# Mutating a nanobody against an EthD domain-containing protein

The target, an EthD domain-containing protein from Eurotiomycetes: MAITVTVLYANVLDGRVDVQKYLTGHAPKVIKEMGPFGLRGVRAVQLHGSPIKPGADKQYLLQVALDWDSLEAFNVAFKATSEKLMADIDSFSNLSPLIMYGEIILEEKFQFM

The starting nanobody: QVQLQESGGGLVQPGGSLRLSCSASGSSLSILIMGWYRQALGKQRELVANIDIDGDTQYIDSVKGRFTISRDNAKNMVYLQMNSLKPEDTAVYFCNALVLFNGRKTILRIYWGQGTQVTVSS

The site is a mostly helical stretch of the target, from Gln20 to Pro36. Its Leu23, Pro28, Ile31 and Pro36 offer nonpolar surface, while Lys32 offers a positive charge and a backbone available for hydrogen bonds. The nanobody covers this with its CDR loops and part of its framework, which also reaches target Arg40 on a strand.

Every structure here is a prediction, and every statement about binding is inferred from those predictions, with nothing measured. Numbering is sequential along each chain, with no antibody scheme applied. Each step mutates the parent, the best nanobody so far.

## Step 1: L29F and N102R

Q: Leu29 in CDR1 has no steady target contact, and Asn102 in CDR3 only grazes target Gln20. What do larger side chains do here?

A: The variant ranks worse and is dropped. Phe29 makes no lasting contact, Arg102 just brushes target Thr24, and framework Ile60 stops packing against target Pro36. Neither mutation can be singled out.

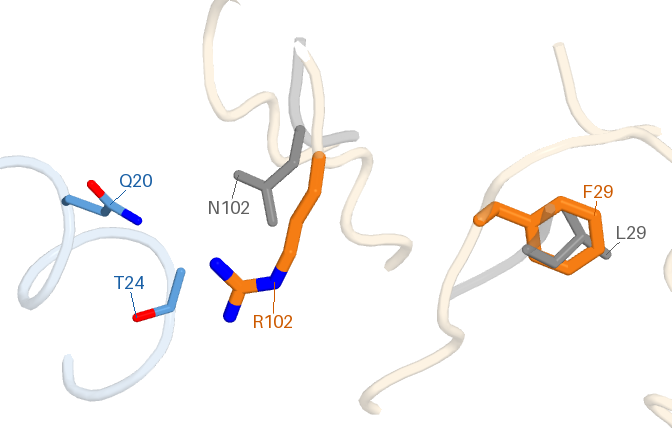
N102R and L29F, with old side chains in gray, new ones in orange, and target Gln20 and Thr24 in blue. These views use one predicted model apiece and draw its polar contacts as dashes; the discussion ignores those that don't recur across predictions.

## Step 2: D52G and N102L

Q: Asp52 in CDR2 lies against target Lys32 and forms a salt bridge with it. What if it becomes glycine while the binder's peripheral Asn102 becomes leucine?

A: Predicted binding is essentially unchanged, so the parent stays. Both new residues hardly reach the target, but binder Asp56 gains a salt bridge to Lys32, which may compensate.

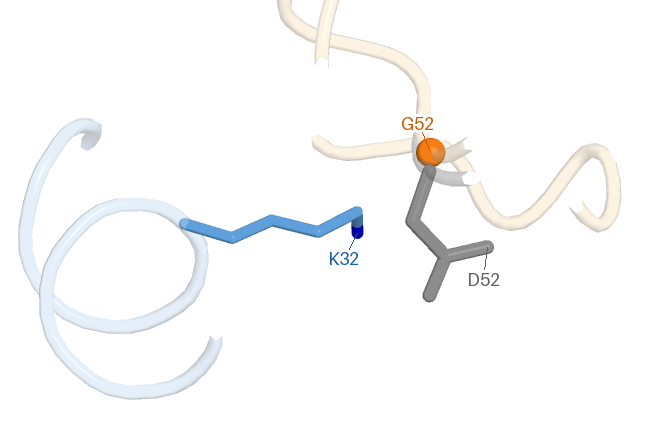
D52G beside target Lys32.

## Step 3: D56E, T57Y, L98F and L108V

Q: In CDR2, Asp56 makes a backbone hydrogen bond to target Lys32, which Thr57 skims. In CDR3, Leu98 rests on target Pro28 and Ile31, and Leu108 on target Leu23 and Pro28. How does replacing all four fare?

A: Predicted affinity decreases sharply, and the parent is kept. No reliable binding arrangement emerges. The new aromatic rings may crowd the interface, but there are no trustworthy contacts to check.

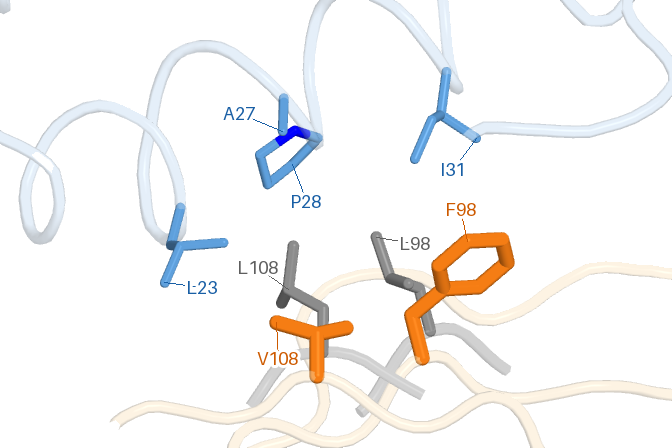
L108V and L98F with target Leu23, Ala27, Pro28 and Ile31.

## Step 4: L32S, T57A and L100I

Q: Leu32 in CDR1 sits on target Pro28, Thr57 in CDR2 skims target Lys32, and Leu100 in CDR3 meets target Thr24. What comes of shrinking two and reshaping the third?

A: This variant ranks better and becomes the parent. Ser32 and Ile100 keep the same partners. Binder Asp56 gains packing and a salt bridge with target Lys32, though it nears the like-charged target Glu33, and binder Leu108 leaves Pro28. Smaller side chains may let the loops settle differently, but the credit belongs to the set.

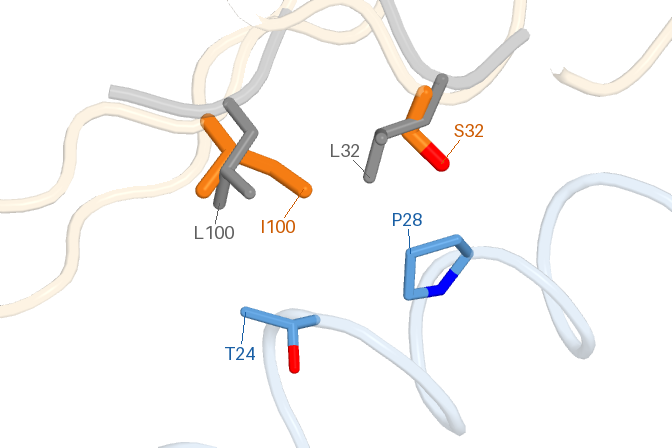
L32S and L100I with target Thr24 and Pro28.

## Step 5: I33Y, N50L and Y59S

Q: Ile33 in CDR1 packs against target Pro28 and Lys32. In CDR2, Asn50 touches that lysine and hydrogen-bonds to its backbone, while Tyr59 grazes target Pro36. What happens when all three change?

A: The result is a far poorer predicted binder, with no dependable pose, and is discarded. Leucine cannot make asparagine's side-chain hydrogen bond, and tyrosine may be too large at 33; either could contribute.

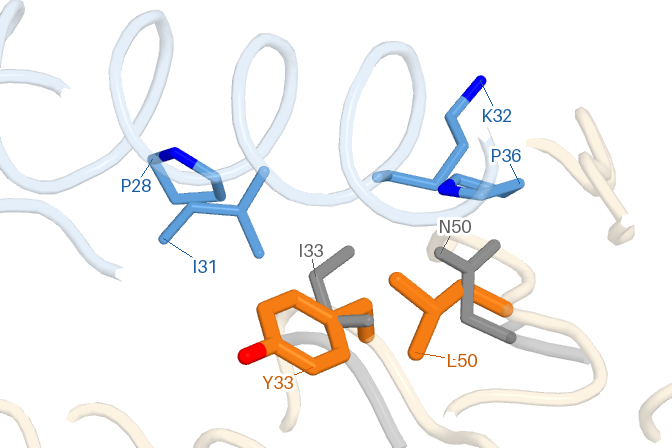
N50L and I33Y with target Pro28, Ile31, Lys32 and Pro36.

## Step 6: S32N, D52G, D56N and L98I

Q: Binder Asp52 and Asp56 both form salt bridges with target Lys32. Binder Ser32 and Leu98 share target Pro28, with Leu98 also on Ile31. What does mutating all four do?

A: It ranks far worse and cannot be placed confidently, so the parent stands. Unlike in step 2, no charge remains at 56 to cover for Asp52. That is one plausible cause, and the altered branching at 98 is another.

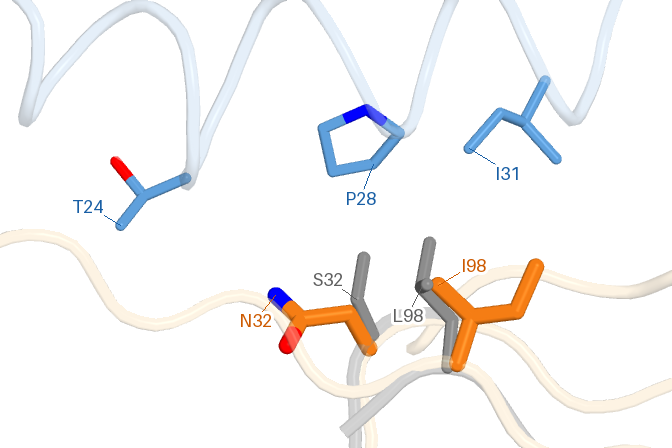
L98I and S32N laid onto the parent's pose, with target Thr24, Pro28 and Ile31.

## Step 7: I33V

Q: Binder Ile33 lies against target Pro28 and Lys32. What difference does one carbon fewer make?

A: Predicted affinity increases, and I33V is carried forward. Valine keeps both contacts, and binder Leu108 regains its packing on Pro28. The shorter side chain probably lets the helix sit more snugly.

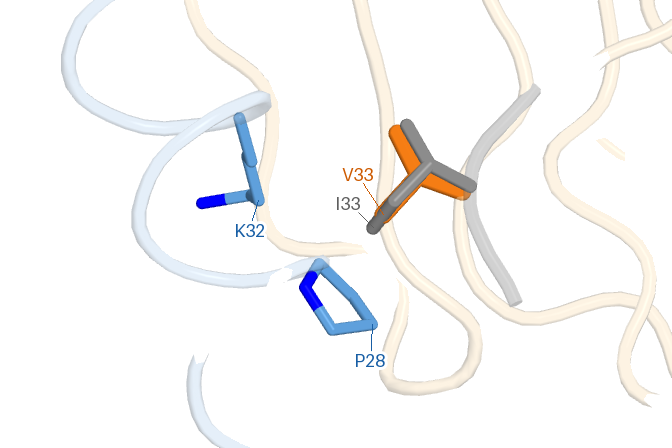
I33V with target Pro28 and Lys32.

## Step 8: N50G and L98F

Q: Binder Asn50 bonds to the backbone of target Lys32, and binder Leu98 covers target Pro28 and Ile31. How do glycine and phenylalanine compare?

A: They underperform badly in silico, leaving the pose uncertain, and are not kept. A missing hydrogen bond, an oversized ring or both could be responsible.

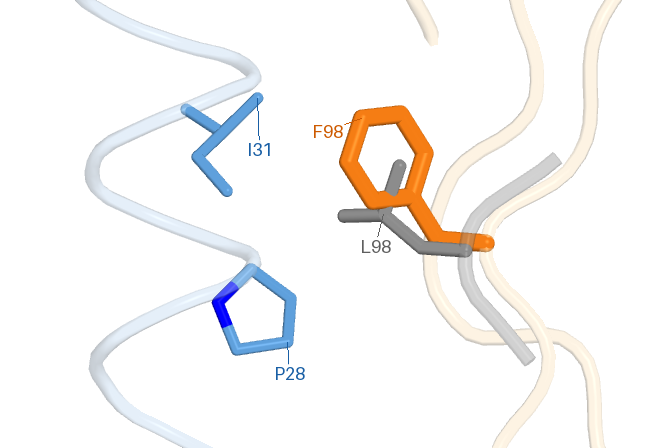
L98F with target Pro28 and Ile31.

## Step 9: V33I and D52E

Q: Binder Val33 touches target Pro28 and Lys32, and binder Asp52 pairs with that lysine. What if each grows by a carbon?

A: Predicted binding is greatly reduced, with no reliable pose, and the parent stays. This is the step 4 design plus D52E, which points to the glutamate. Since glycine is tolerated in step 2, extra length at 52 seems harder to accommodate than lost charge.

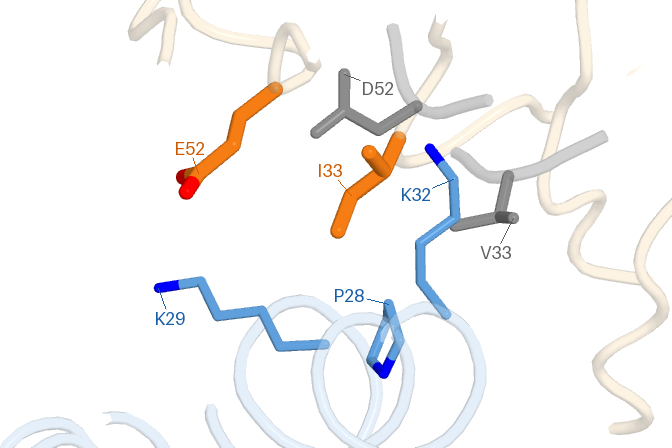
V33I and D52E with target Pro28, Lys29 and Lys32.

## Step 10: D56P, Y59D and L108T

Q: Binder Asp56 holds target Lys32 by a salt bridge and a backbone hydrogen bond. Binder Tyr59 brushes target Pro36, and binder Leu108 spans target Leu23 and Pro28. How does this trio of mutations fare?

A: It ranks far worse and is dropped, having no convincing placement on the target. Proline restricts the backbone and might distort CDR2, though the other mutations could matter too.

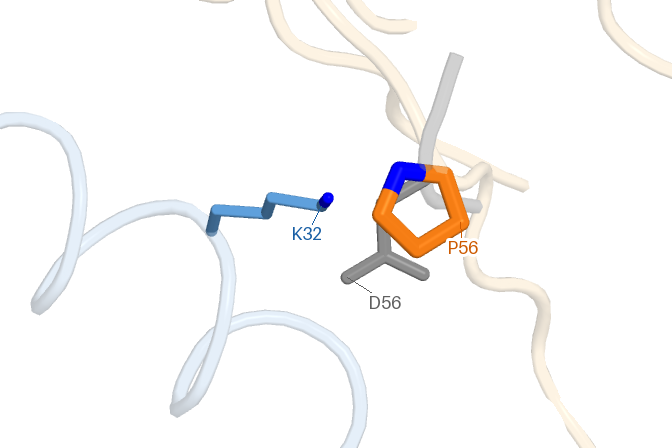
D56P beside target Lys32.

## Step 11: N50V and L98K

Q: Binder Asn50 bonds to the target backbone, while binder Leu98 sits on target Pro28 and Ile31. What if the polar residue turns nonpolar and the nonpolar one charged?

A: Predicted affinity decreases steeply, no pose is trustworthy, and the parent remains. Valine's side chain cannot hydrogen-bond, and lysine would bring charge to a greasy patch, so both are suspects.

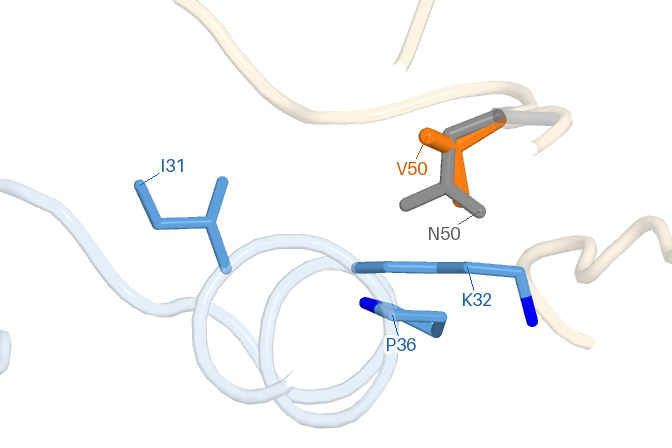
N50V laid onto the parent's pose, with target Ile31, Lys32 and Pro36.

## Step 12: D56E

Q: Binder Asp56 pairs with target Lys32 but lies near the negative target Glu33. What does a longer acid do?

A: It ranks about the same and is not adopted. Glu56 keeps the salt bridge and backbone hydrogen bond, shedding both the packing on Lys32 and the closeness to Glu33. Those effects may cancel.

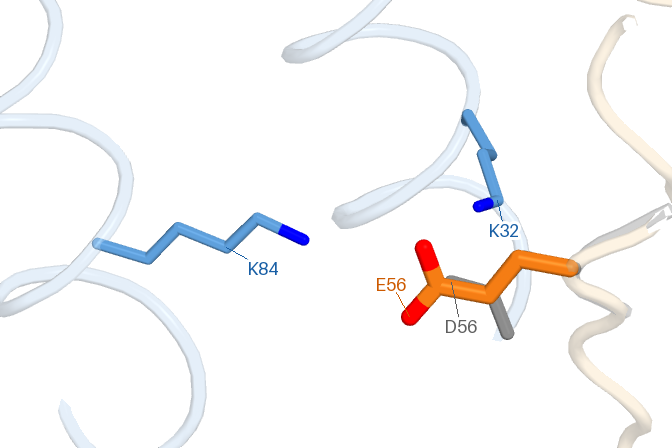
D56E with target Lys32 and Lys84.

## Step 13: T106L

Q: Thr106 in CDR3 packs against target Gln20 and Leu23 and hydrogen-bonds to the glutamine. How does leucine compare?

A: Leucine underperforms in silico, so threonine stays. Leu106 adds contact with target Thr24 but loses the hydrogen bond. A small polar residue apparently suits this spot better than extra nonpolar bulk.

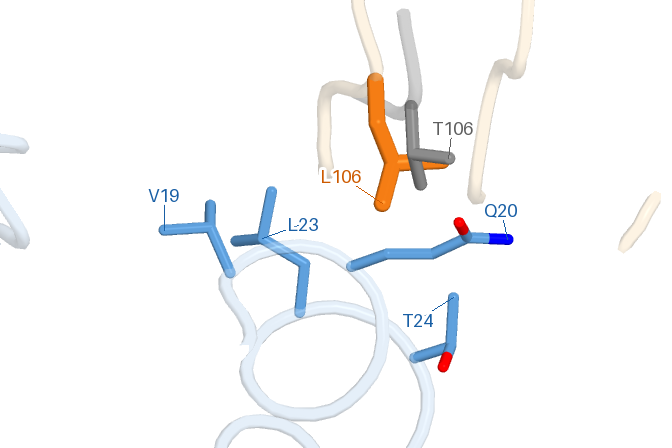
T106L with target Val19, Gln20, Leu23 and Thr24.

## Step 14: I53T and Q58G

Q: In CDR2, Ile53 has no steady target contact, while Gln58 lies against target Lys32 and Pro36 and hydrogen-bonds to target Glu33. What follows from threonine and glycine?

A: Predicted binding is improved, giving a new parent. Thr53 stays off the target, Gly58 only grazes it, and binder Asp52 loses its packing and salt bridge with Lys32. The contacts do not explain the gain.

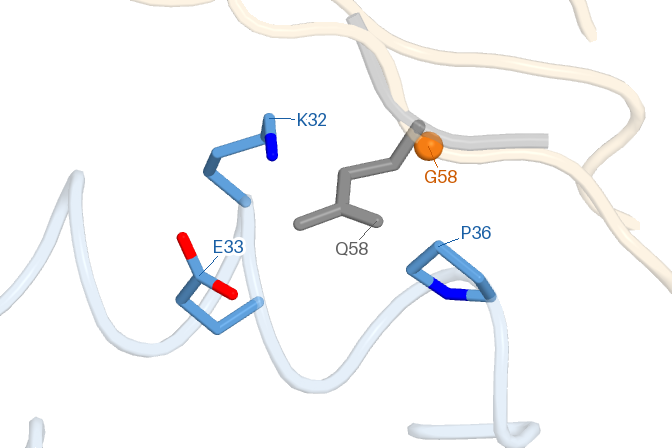
Q58G with target Lys32, Glu33 and Pro36.

## Step 15: D56E and F101L

Q: Binder Asp56 now simply rests against target Lys32, and Phe101 in CDR3 has no stable partner on the target. What do glutamate and leucine change?

A: Predicted binding is about unchanged, and the parent is retained. Glu56 forms a salt bridge with target Lys84 but approaches target Glu33, perhaps an even trade. Leu101 remains outside the interface.

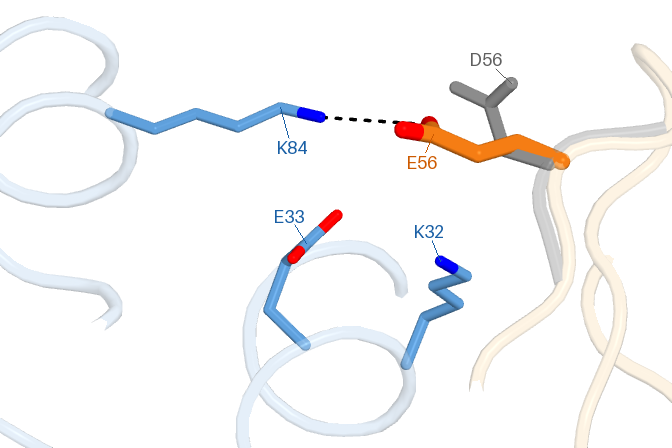
D56E with target Lys32, Glu33 and Lys84.

## Step 16: L29F, D56E, L108A and I110G

Q: Binder Asp56 touches target Lys32, and binder Leu108 touches target Pro28. Leu29 in CDR1 and Ile110 in CDR3 make no steady contact. What happens when all four are mutated?

A: The variant outperforms the parent in silico and replaces it. Glu56 only brushes Lys32, Ala108 grazes target Leu23, and Phe29 and Gly110 stay clear. Binder Asn50 gains a hydrogen bond to the backbone of target Ile31, while binder Gln44 and Thr106 lose theirs to target Arg40 and Gln20, respectively. A trimmer CDR3 may let the nanobody reseat, but no single mutation can claim the gain.

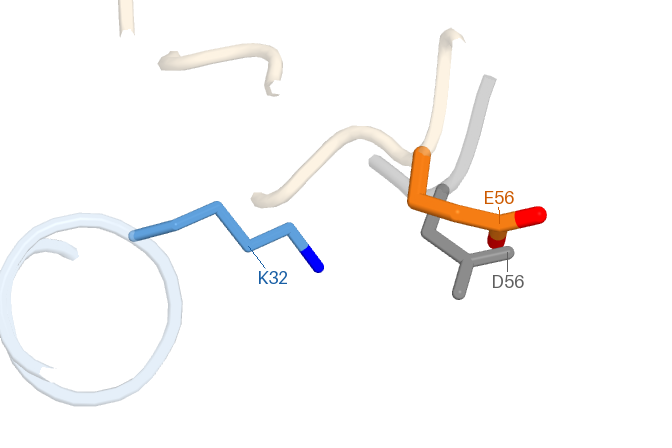
D56E beside target Lys32.

## Step 17: A57E and Y59N

Q: In CDR2, Ala57 lightly touches target Lys32, and Tyr59 skims target Pro36. What do an acid and an amide do there?

A: The variant ranks about level with the parent, which stays. Glu57 adds a backbone hydrogen bond to Lys32 with no evident benefit, and Asn59 still just skims Pro36.

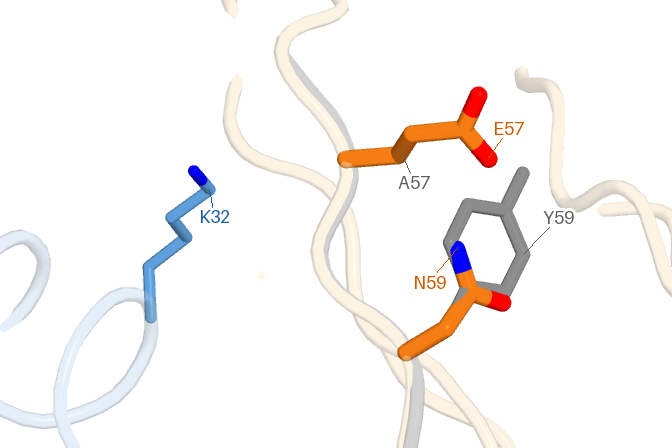
A57E and Y59N with target Lys32.

## Step 18: S32H, Y59N and L98Y

Q: Binder Ser32 and Leu98 share target Pro28, Leu98 also covers target Ile31, and binder Tyr59 grazes target Pro36. What comes of rings at 32 and 98, with asparagine at 59?

A: This is a much poorer predicted binder, without a credible pose, and is set aside. Y59N is tolerated in step 17, so crowding around Pro28 is the likelier cause.

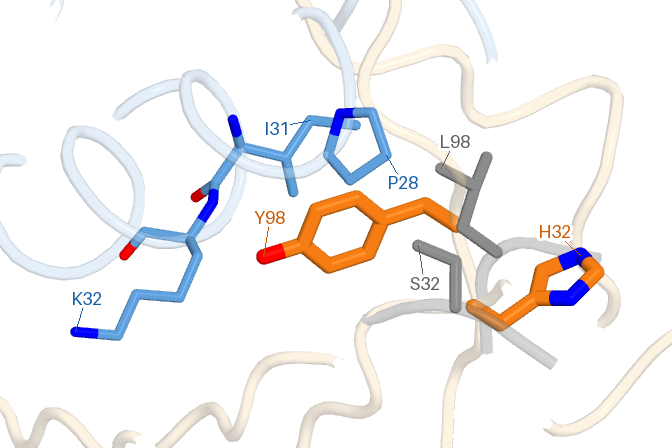
L98Y and S32H laid onto the parent's pose, with target Pro28, Ile31 and Lys32.

## The best design

The step 16 design is the best overall, ranking far better than the start, with a confidently predicted interface. It carries L29F, L32S, I33V, I53T, D56E, T57A, Q58G, L100I, L108A and I110G.

Its sequence: QVQLQESGGGLVQPGGSLRLSCSASGSSFSISVMGWYRQALGKQRELVANIDTDGEAGYIDSVKGRFTISRDNAKNMVYLQMNSLKPEDTAVYFCNALVIFNGRKTIARGYWGQGTQVTVSS

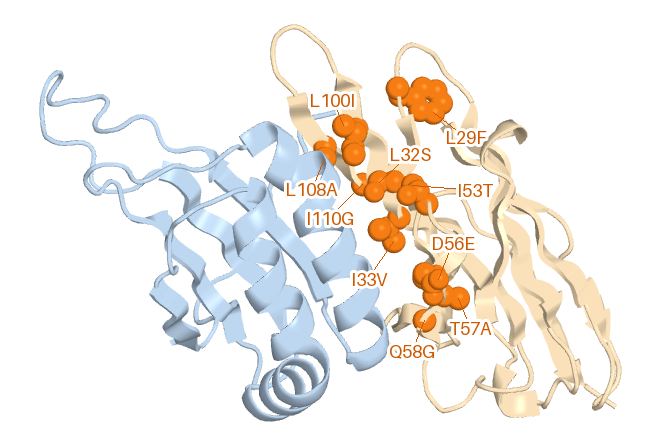
The whole final complex, with the target in pale blue, the binder in pale orange and side chains that differ from the start as orange spheres.

## What this target wants from a binder

The predictions favor compact side chains around target Pro28 and Ile31: Ser32 and Val33 in CDR1, and Leu98 in CDR3. They also favor keeping binder Asn50, whose amide bonds to the target backbone at Ile31 and Lys32. Every variant altering 50 or 98 ranks far worse, although each carries other mutations.

Toward one end of the site, binder Ile100 meets target Thr24, and the small, polar binder Thr106 is preferred to leucine against target Gln20 and Leu23. Toward the other, nonpolar framework Leu47 and Ile60 cover target Pro36. Framework Gln44 and Arg45 engage target Arg40, and binder Lys105 hydrogen-bonds to target Gln46.

Salt bridges to target Lys32 appear dispensable, since the best design has none. The predictions argue against glutamate at binder position 52 and, less certainly, against rings or charge facing target Pro28. Overall, they favor a close fit to the helix over simply adding contacts.